Swapping side chains in an antibody Fv against a DUF3168 protein

The starting design was an antibody Fv, made of a VH and a VL chain, modelled against a DUF3168 domain-containing protein from Microbacteriaceae. Structures and binding outcomes alike were computed by a model, not measured.

Target sequence: MSDDISFNGNTPRQVLTTALEEAFPEWLVISSERAPDTLDRPALVIKQRTIDPLPSAPLSHFTVGFFVTVVDDSTDWDQAEDDLDTNVLLVWAALMETKNVNPSKAEKTTFNDNAYLAYDITTDLTVRKG

Starting design: VH: EVQLLESGPGLVKPSQTLSLTCTVSGGSVGSAKYLWSWIRQHPGKGLEWIGYIFRNILTYYNPSLKSRVAMSVDTSKNQFSLTLSSVTAADTAVYYCARAGVSNYAFDIWGQGTLVTVSS VL: DIQMTQSPSSLSASVGDRVTIACRASQSIKRRLNWYQQKPGKAPKLLIYAASSLQSGVPSRFSGSGSGTDFTLTISSVRPEDFATYFCQQHYFSSYTFGQGTKVDIK

Folding the sequences together gives this model.
């Protein structure tokens, strides 16, 4: 169980952002609502979606839901599909190695009004109330 | 302090299969942070990337070699391996194993290299 | 189908000279270019990643610049240990192509 995910230390968004920056230091990691106009490198866009309490346990837990959007910077859509086939798996593996982080689904999408191909990885963080 | 060391036969006969193993120490071949790669160099010539493997999930091979190449990972021995089938004299080279970061594909740690000669 | 062309193929320099090596990609690779040094009988050593980022432990006399198709490795004041062959390597396209190398010899 990771002590790094709590309301009195690092936020769930900060924990996820730090983990992805450490795993992909040459990619752009965006952990806020700001979107770049154009990309010169792959991007990981982290959007918090939900906070759900876990039911009935002596020690309560919360699940914080995120999209981790893996964006390819190529505007050649065939190149972008090939890049994403690889990059989604790399990001998924990095998420799986992060304590209390659970990716569950990856779905194709686009980013910046169809400028870029992307995947949304549905990612849950389990946070323990201490 | 991560180190990589190639092992395997230095002489292989034409039409046989070349097999090499890279032993990783001071780190884990199962890491999600690194790609594990083979790169070769003919004497006095440039570098040719052969392929990489990521854990046991993803392999990608140089298109010019992919019909003859297979790679695998053995996490219990902390090793990754290369086979190259149907070798000819053109496959004579120094073979390096190397690791690269998943976001920069920069080969930051290399083995010392092992010369493989294909000769009858 | 990316081609990486280094120039010159070889050069001679005296200790203390500024040395510049070019690498040109046949298509834009943005900043996804790495540089390596190789001495005879040794494995290559990473110098620069992401076009301009200096690898840990590499002397500051080495620098990289460029983006798109044109890239440069510079040694600001060459030292005896810098006489070696230098390779660029792209990773924008999945072929991970190396340049053919530039040999830097002592004059």
């Amino acid at each position: 169980m990771s002590d790094d995910i709590s309301f009195n230390g690092n936020t769930p968004r900060q924990v996820l952002t730090t983990a992805l920056e450490e795993a992909f230091p040459e990619w752009l990691v965006i952990s806020s609502e700001r979107a770049p106009d154009t990309l010169d490198r792959p991007a990981l866009v982290i959007k918090q979606r939900t906070i759900d309490p876990l039911p009935s346990a002596p020690l309560s837990h919360f699940t914080v839901g995120f999209f981790v959007t893996v964006v390819d910077d190529s505007t050649d859509w065939d190149q972008a599909e090939d890049d994403l086939d690889t990059n989604v798996l790399l990001v998924w593996a990095a998420l799986m190695e992060t304590k209390n982080v659970n990716p569950s689904k990856a779905e194709k999408t686009t980013f910046n009004d169809n400028a870029y191909l992307a995947y949304d990885i549905t990612t849950d963080l389990t946070v323990r109330k201490g | 302090e991560v180190q990589l060391l190639e092992s395997g036969p230095g002489l292989v006969k034409p039409s046989q299969t070349l097999s090499l193993t890279c032993t990783v120490s001071g780190g884990s071949v199962g890491s999600a942070k690194y790609l594990w790669s083979w790169i070769r160099q003919h004497p006095g010539k440039g570098l040719e990337w052969i392929g990489y493997i990521f854990r046991n999930i993803l392999t990608y091979y140089n298109p010019s070699l992919k019909s003859r190449v297979a790679m695998s990972v053995d996490t219990s021995k902390n090793q990754f391996s290369l086979t190259l089938s149907s070798v000819t004299a053109a496959d004579t080279a120094v073979y390096y194993c190397a690791r690269a970061g998943v976001s920069n594909y920069a080969f930051d740690i290399w083995g010392q290299g092992t010369l493989v000669t294909v000769s009858s | 189908d990316i081609q990486m062309t280094q120039s010159p193929s070889s050069l001679s320099a005296s200790v203390g000279d500024r040395v510049t090596i070019a690498c040109r990609a046949s298509q834009s690779i943005k900043r996804r270019l790495n540089w390596y040094q190789q001495k005879p009988g040794k494995a290559p050593k990473l110098l620069i990643y992401a076009a301009s980022s200096l690898q840990s432990g590499v002397p500051s006399r080495f620098s990289g610049s460029g983006s798109g198709t044109d890239f440069t490795l510079t040694i600001s004041s060459v030292r005896p240990e810098d006489f070696a062959t230098y390779f660029c390597q792209q990773h924008y396209f999945s072929s991970y192509t190396f340049g053919q190398g530039t040999k830097v010899d002592i004059k």

Residues are numbered sequentially along each chain, not by an antibody numbering scheme. VH lay across a helical face of the target. VH A32 packed against target A93 and E97, VH F54 against L90 and A93, and VH L58 against T86, while VH R55 formed a salt bridge with E97. CDR-H3 reached a neighbouring target loop, with VH V102 touching F24 as well as L90, VH S103 lying against F24 and W27, and both VH S103 and N104 hydrogen bonding to E26.

VL K30 and R32 formed salt bridges with target D73 and packed against D40 and P42, respectively. VL Y49 rested on target E26, and VL F93 on Q79. Each trial was made from, and compared with, the best design up to that point, called the parent sequence.

Trial 1. VH S31G and VH S103G together sent predicted binding sharply downward. In the parent sequence, S31 of CDR-H1 only grazed target E97. S103 of CDR-H3 did much more, packing against target F24 and W27 and hydrogen bonding to the side chain and backbone of E26 and, through its own backbone, to W27. The variant could not be placed reliably on the target, so there were no new contacts to read. Glycine removes the hydroxyl and makes a loop more flexible. The richer contacts made position 103 the likelier cause, but this trial could not separate the swaps. Neither was kept.

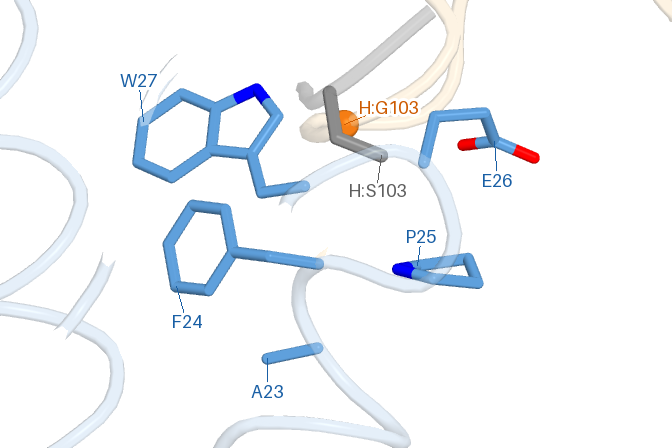
VH S103G, laid onto the earlier design's pose, with the old side chain in gray, the new one in orange and target residues A23 to W27 in blue. Only one of the repeated predictions is pictured each time, with dashes for its possible hydrogen bonds; a bond that most other predictions lack is treated as absent in the text.

Trial 2. Given VL Y49V, predicted binding rose. This framework position packed against target E26 both as tyrosine and as valine, so the contacts did not explain the gain. A smaller side chain may have left more room where CDR-H3 also met E26, though that is only an inference. The swap joined the parent sequence.

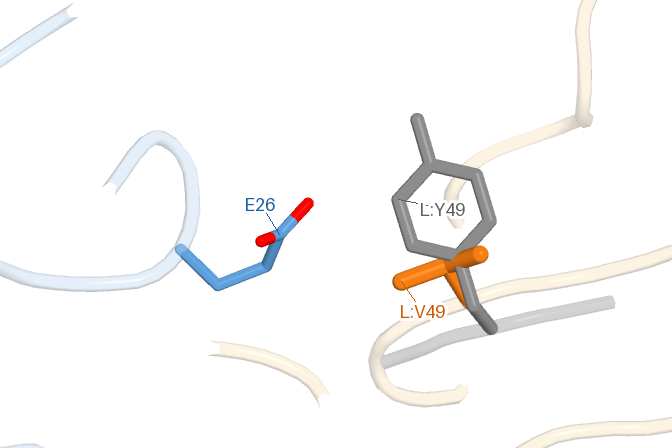
VL Y49V beside target E26.

Trial 3. VH N104K and VL A50K yielded a binder predicted to be about equivalent to the parent sequence. N104 had packed against target E26 and hydrogen bonded to it, whereas the longer lysine bonded to T86 and N87 on the helix. VL A50, in CDR-L2, had brushed E26, and lysine there found no lasting partner. Elsewhere, VH L35 and L58 gained packing on target L90, and VH S103 on E26. VH A32 lost its packing on A93 and a backbone hydrogen bond to E97, and VL V49 lost touch with E26. The gains and losses may have cancelled, and the swaps were not carried forward.

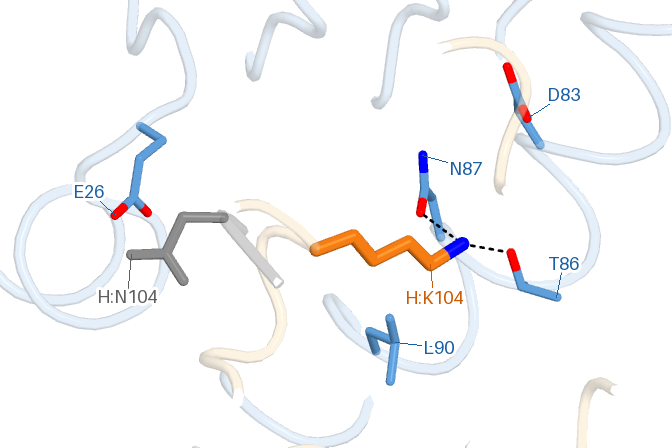
VH N104K with target E26, D83, T86, N87 and L90.

Trial 4. The variant carrying VH S103K and VL Y92Q, modelled with the target, appeared to be a much weaker binder. S103 had been tucked against target F24 and W27 while bonding to E26, and Y92 of CDR-L3 had packed against target Q79. No dependable pose emerged after the swaps. Lysine might seem a natural partner for a glutamate, but it is far longer than serine and may not have fitted against this loop. The loss of the VL aromatic ring could also have contributed. Both swaps were dropped.

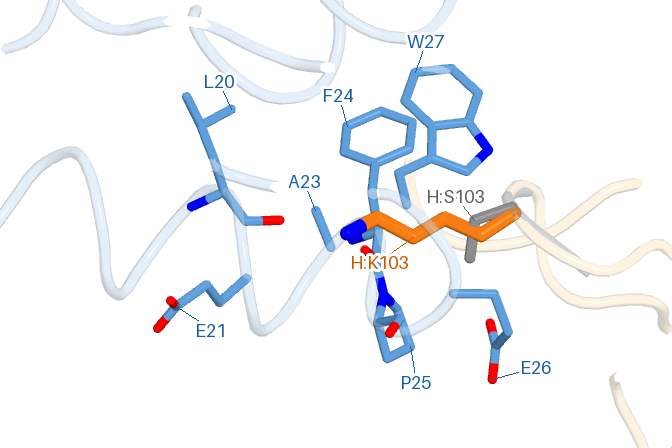
VH S103K, laid onto the earlier design's pose, with target residues including F24, E26 and W27.

Trial 5. With VH S103A and VH N104M, the modelled complex seemed far more loosely bound. Both original CDR-H3 side chains had hydrogen bonded to target E26, and neither alanine nor methionine has a group that can donate such a bond. The model found no convincing arrangement for the complex. Leaving the carboxylate without these partners was a plausible cause, although the share of each swap was unknown. The parent sequence stayed as it was.

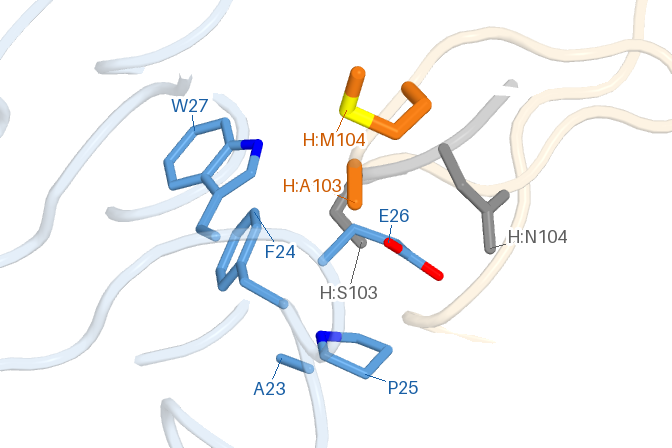
VH S103A and N104M beside target residues A23 to W27.

Trial 6. VH S103A alone drove predicted binding steeply down. Serine's packing against target F24 and W27 and its hydrogen bonds to E26 and W27 gave way to a complex with no reliable pose. This was an informative comparison, because alanine is simply serine without the hydroxyl. Crowding could hardly be responsible, and VH N104 was still present. The hydroxyl, probably through its bond to E26, therefore appeared to anchor CDR-H3, and its removal was enough to account for trial 5. Serine was retained.

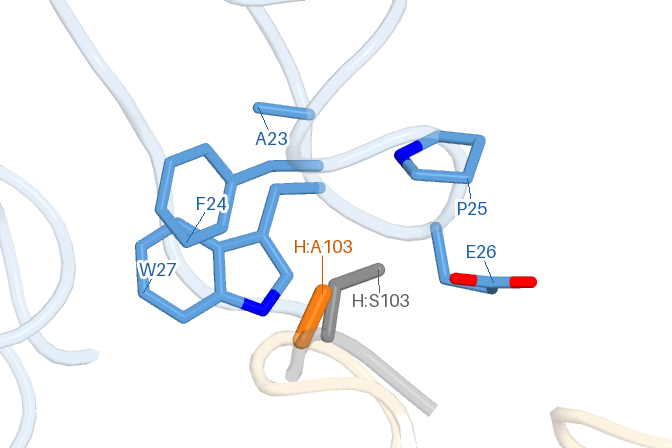
VH S103A beside target residues A23 to W27.

Trial 7. Given VH S103W and VL K30S, predicted binding dropped a long way. Tryptophan put a bulky ring where the small serine had met target F24, E26 and W27. In CDR-L1, K30 had formed a salt bridge with target D73 and a hydrogen bond to its backbone, and serine has neither the charge nor the reach of lysine. The variant's position on the target was too uncertain to interpret. Since changing position 103 alone had already been so costly, little could be learned about K30S. Neither swap was kept.

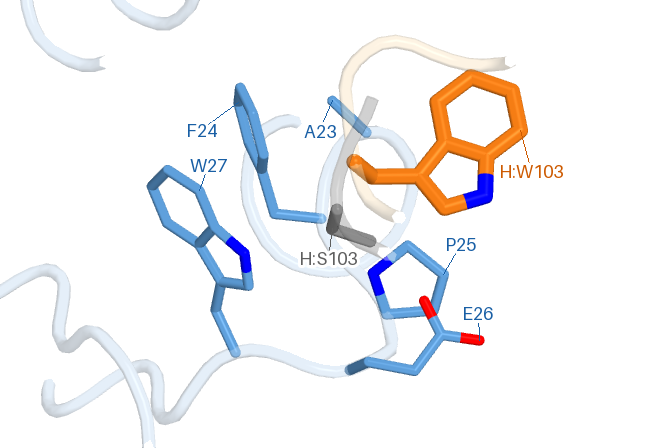
VH S103W beside target residues A23 to W27.

Trial 8. VH F54M and VL K30N yielded a binder predicted to be much looser. F54 of CDR-H2 had covered target L90 and A93, but methionine reached only L90. VL N30 hydrogen bonded to the side chain and backbone of target D73 and packed against D40, yet being neutral it could not keep the salt bridge. New contacts elsewhere, from VH L58 to target L90, VL R31 to D40 and a salt bridge from VL R32 to D72, did not compensate. Losing the flat ring on the hydrophobic patch, the charge beside D73, or both may have been responsible. The pair was discarded.

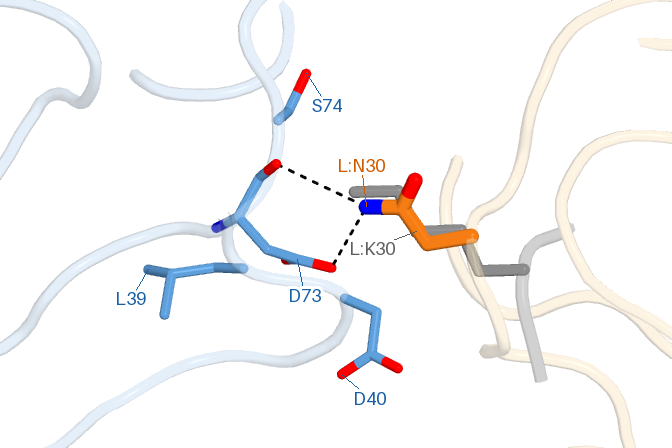
VL K30N with target L39, D40, D73 and S74.

Trial 9. The VH K33R variant, modelled in complex with the target, was seemingly a stronger binder. Lysine at this CDR-H1 position had made no consistent contact, while arginine packed against target E22 and A23 at the end of a helix. Both residues are positive, so the gain probably came from arginine's longer reach and broad guanidinium group, which extended the interface. The swap joined the parent sequence.

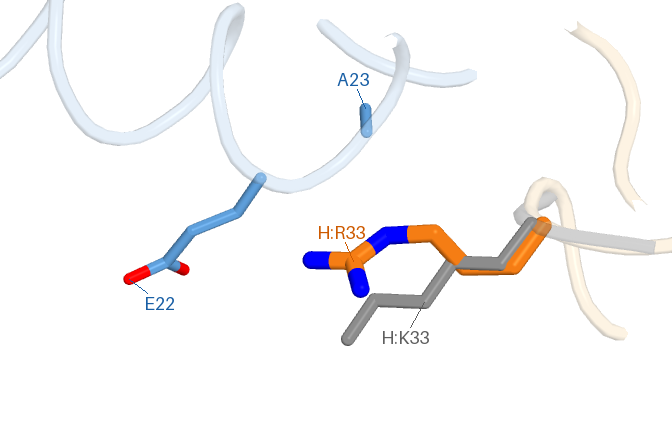
VH K33R with target E22 and A23.

Trial 10. With VH Y60K and VH Y105R, the modelled complex seemed more tightly bound. Y60 of CDR-H2 had no regular partner, and lysine there lightly touched target D82 and T86. Y105 of CDR-H3 had skimmed target T86 and L90, whereas arginine hydrogen bonded to N87. In addition, VH S103 gained a bond to the E26 backbone, VL Y92 a backbone bond to Q79 and VL F93 packing on Q79, while VL V49 lost its contact with E26. Long, positive side chains plausibly suited this polar, acidic stretch of helix, but neither swap could be credited alone. Both joined the parent sequence.

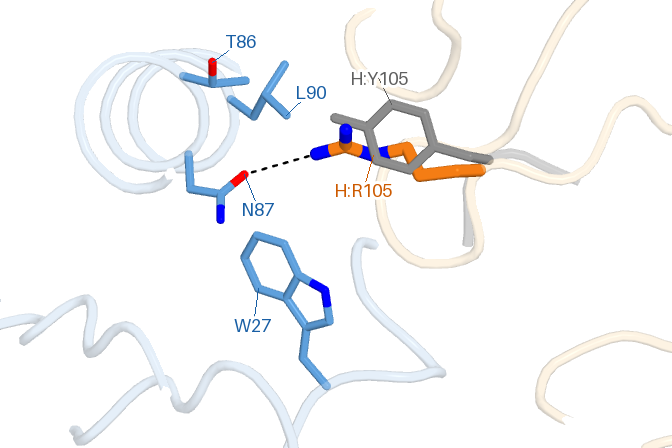
VH Y105R with target W27, T86, N87 and L90.

Trial 11. VH L35V moved predicted binding in no clear direction. Leucine at this CDR-H1 position had only just reached target L90, and the shorter valine made no sustained contact. VH R33 gained a salt bridge with target E22 and VL V49 touched E26 again, while VH R105 lost its bond to N87. The leucine contact thus seemed dispensable, and the N87 bond seemed at least replaceable. The swap was not carried forward.

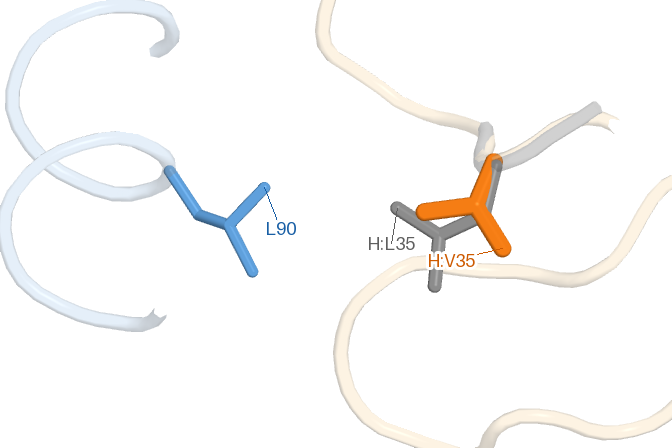
VH L35V beside target L90.

Trial 12. Given VL F93Q, predicted binding stayed about level. The phenylalanine in CDR-L3 had packed against target Q79, and glutamine made only glancing contact with it. This suggested that the ring contributed little, even though it touched the target. The parent sequence kept its phenylalanine.

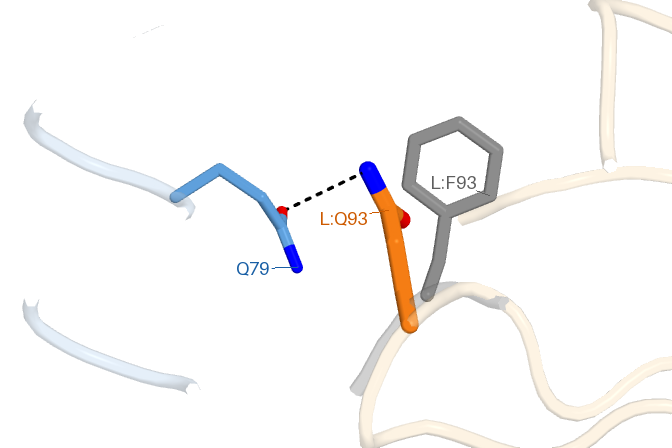
VL F93Q beside target Q79.

Trial 13. VH S31G yielded a binder predicted to be roughly the equal of the parent sequence. Glycine grazed target E97 just as serine had. A salt bridge from VH R33 to target E22 and packing of VL Y92 on Q79 appeared without evident benefit. Although the parent sequence had changed since trial 1, this tolerance pointed to S103G as the cause of that earlier loss. The swap was not kept.

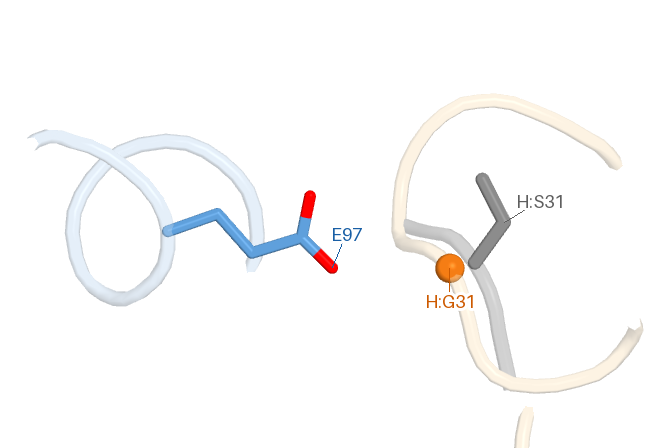
VH S31G beside target E97.

Trial 14. The variant with VH K60N and VH S103W appeared, in the model, to be a far weaker binder. K60 had only lightly touched target D82 and T86, while S103 had packed against F24 and W27 and bonded to both the side chain and backbone of E26. No trustworthy pose remained. The swaps were not separated, but the result matched every other replacement of S103, suggesting that the improvements elsewhere could not stand in for this serine. Both were dropped.

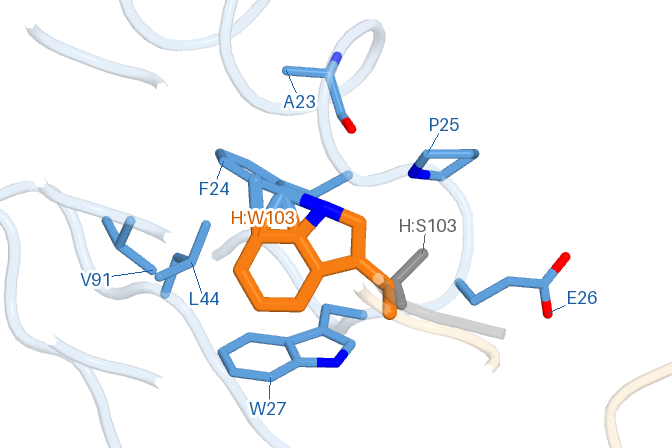
VH S103W with target residues A23 to W27, L44 and V91.

The best design overall came from trial 10 and carried VH K33R, Y60K and Y105R together with VL Y49V. It was predicted to bind far better than the starting design, and its interface was modelled with confidence.

Final design: VH: EVQLLESGPGLVKPSQTLSLTCTVSGGSVGSARYLWSWIRQHPGKGLEWIGYIFRNILTKYNPSLKSRVAMSVDTSKNQFSLTLSSVTAADTAVYYCARAGVSNRAFDIWGQGTLVTVSS VL: DIQMTQSPSSLSASVGDRVTIACRASQSIKRRLNWYQQKPGKAPKLLIVAASSLQSGVPSRFSGSGSGTDFTLTISSVRPEDFATYFCQQHYFSSYTFGQGTKVDIK

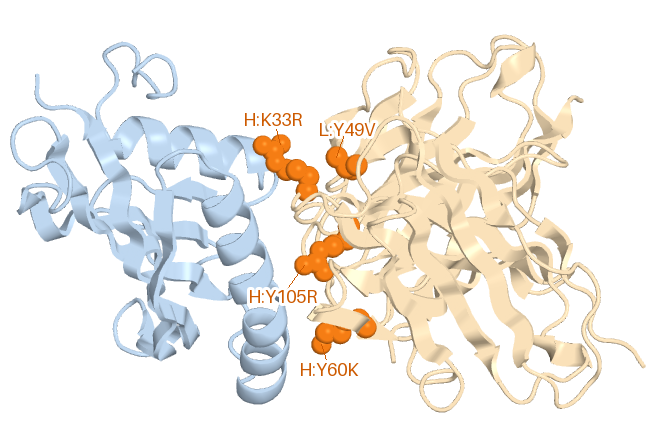
The whole final complex, with the target in pale blue, the binder in pale orange and the side chains that differ from the start as orange spheres.

Above all, the predictions favored a small hydroxyl side chain at VH 103, set against target F24 and W27 and bonded to E26. They argued against removing that hydroxyl or adding bulk, since alanine alone was very costly, as was every pair that put glycine, lysine or tryptophan there. They also favored keeping the aromatic VH F54 over target L90 and A93 and the positive VL K30 beside D73, although the evidence came from changing the two together. VH A32, R55, L58 and V102 and VL R32 supplied further packing and salt bridges, but were never varied.

Around this core, the predictions favored arginine at VH 33, reaching target E22 and A23, the pairing of lysine at VH 60 with arginine at VH 105 along the helix from D82 to N87, and valine over tyrosine at VL 49. Positive charge was not a general remedy, as lysines at VH 104 and VL 50 together brought no predicted gain. VH 31, VH 35 and VL 93 each tolerated the swap tried there, with no predicted benefit.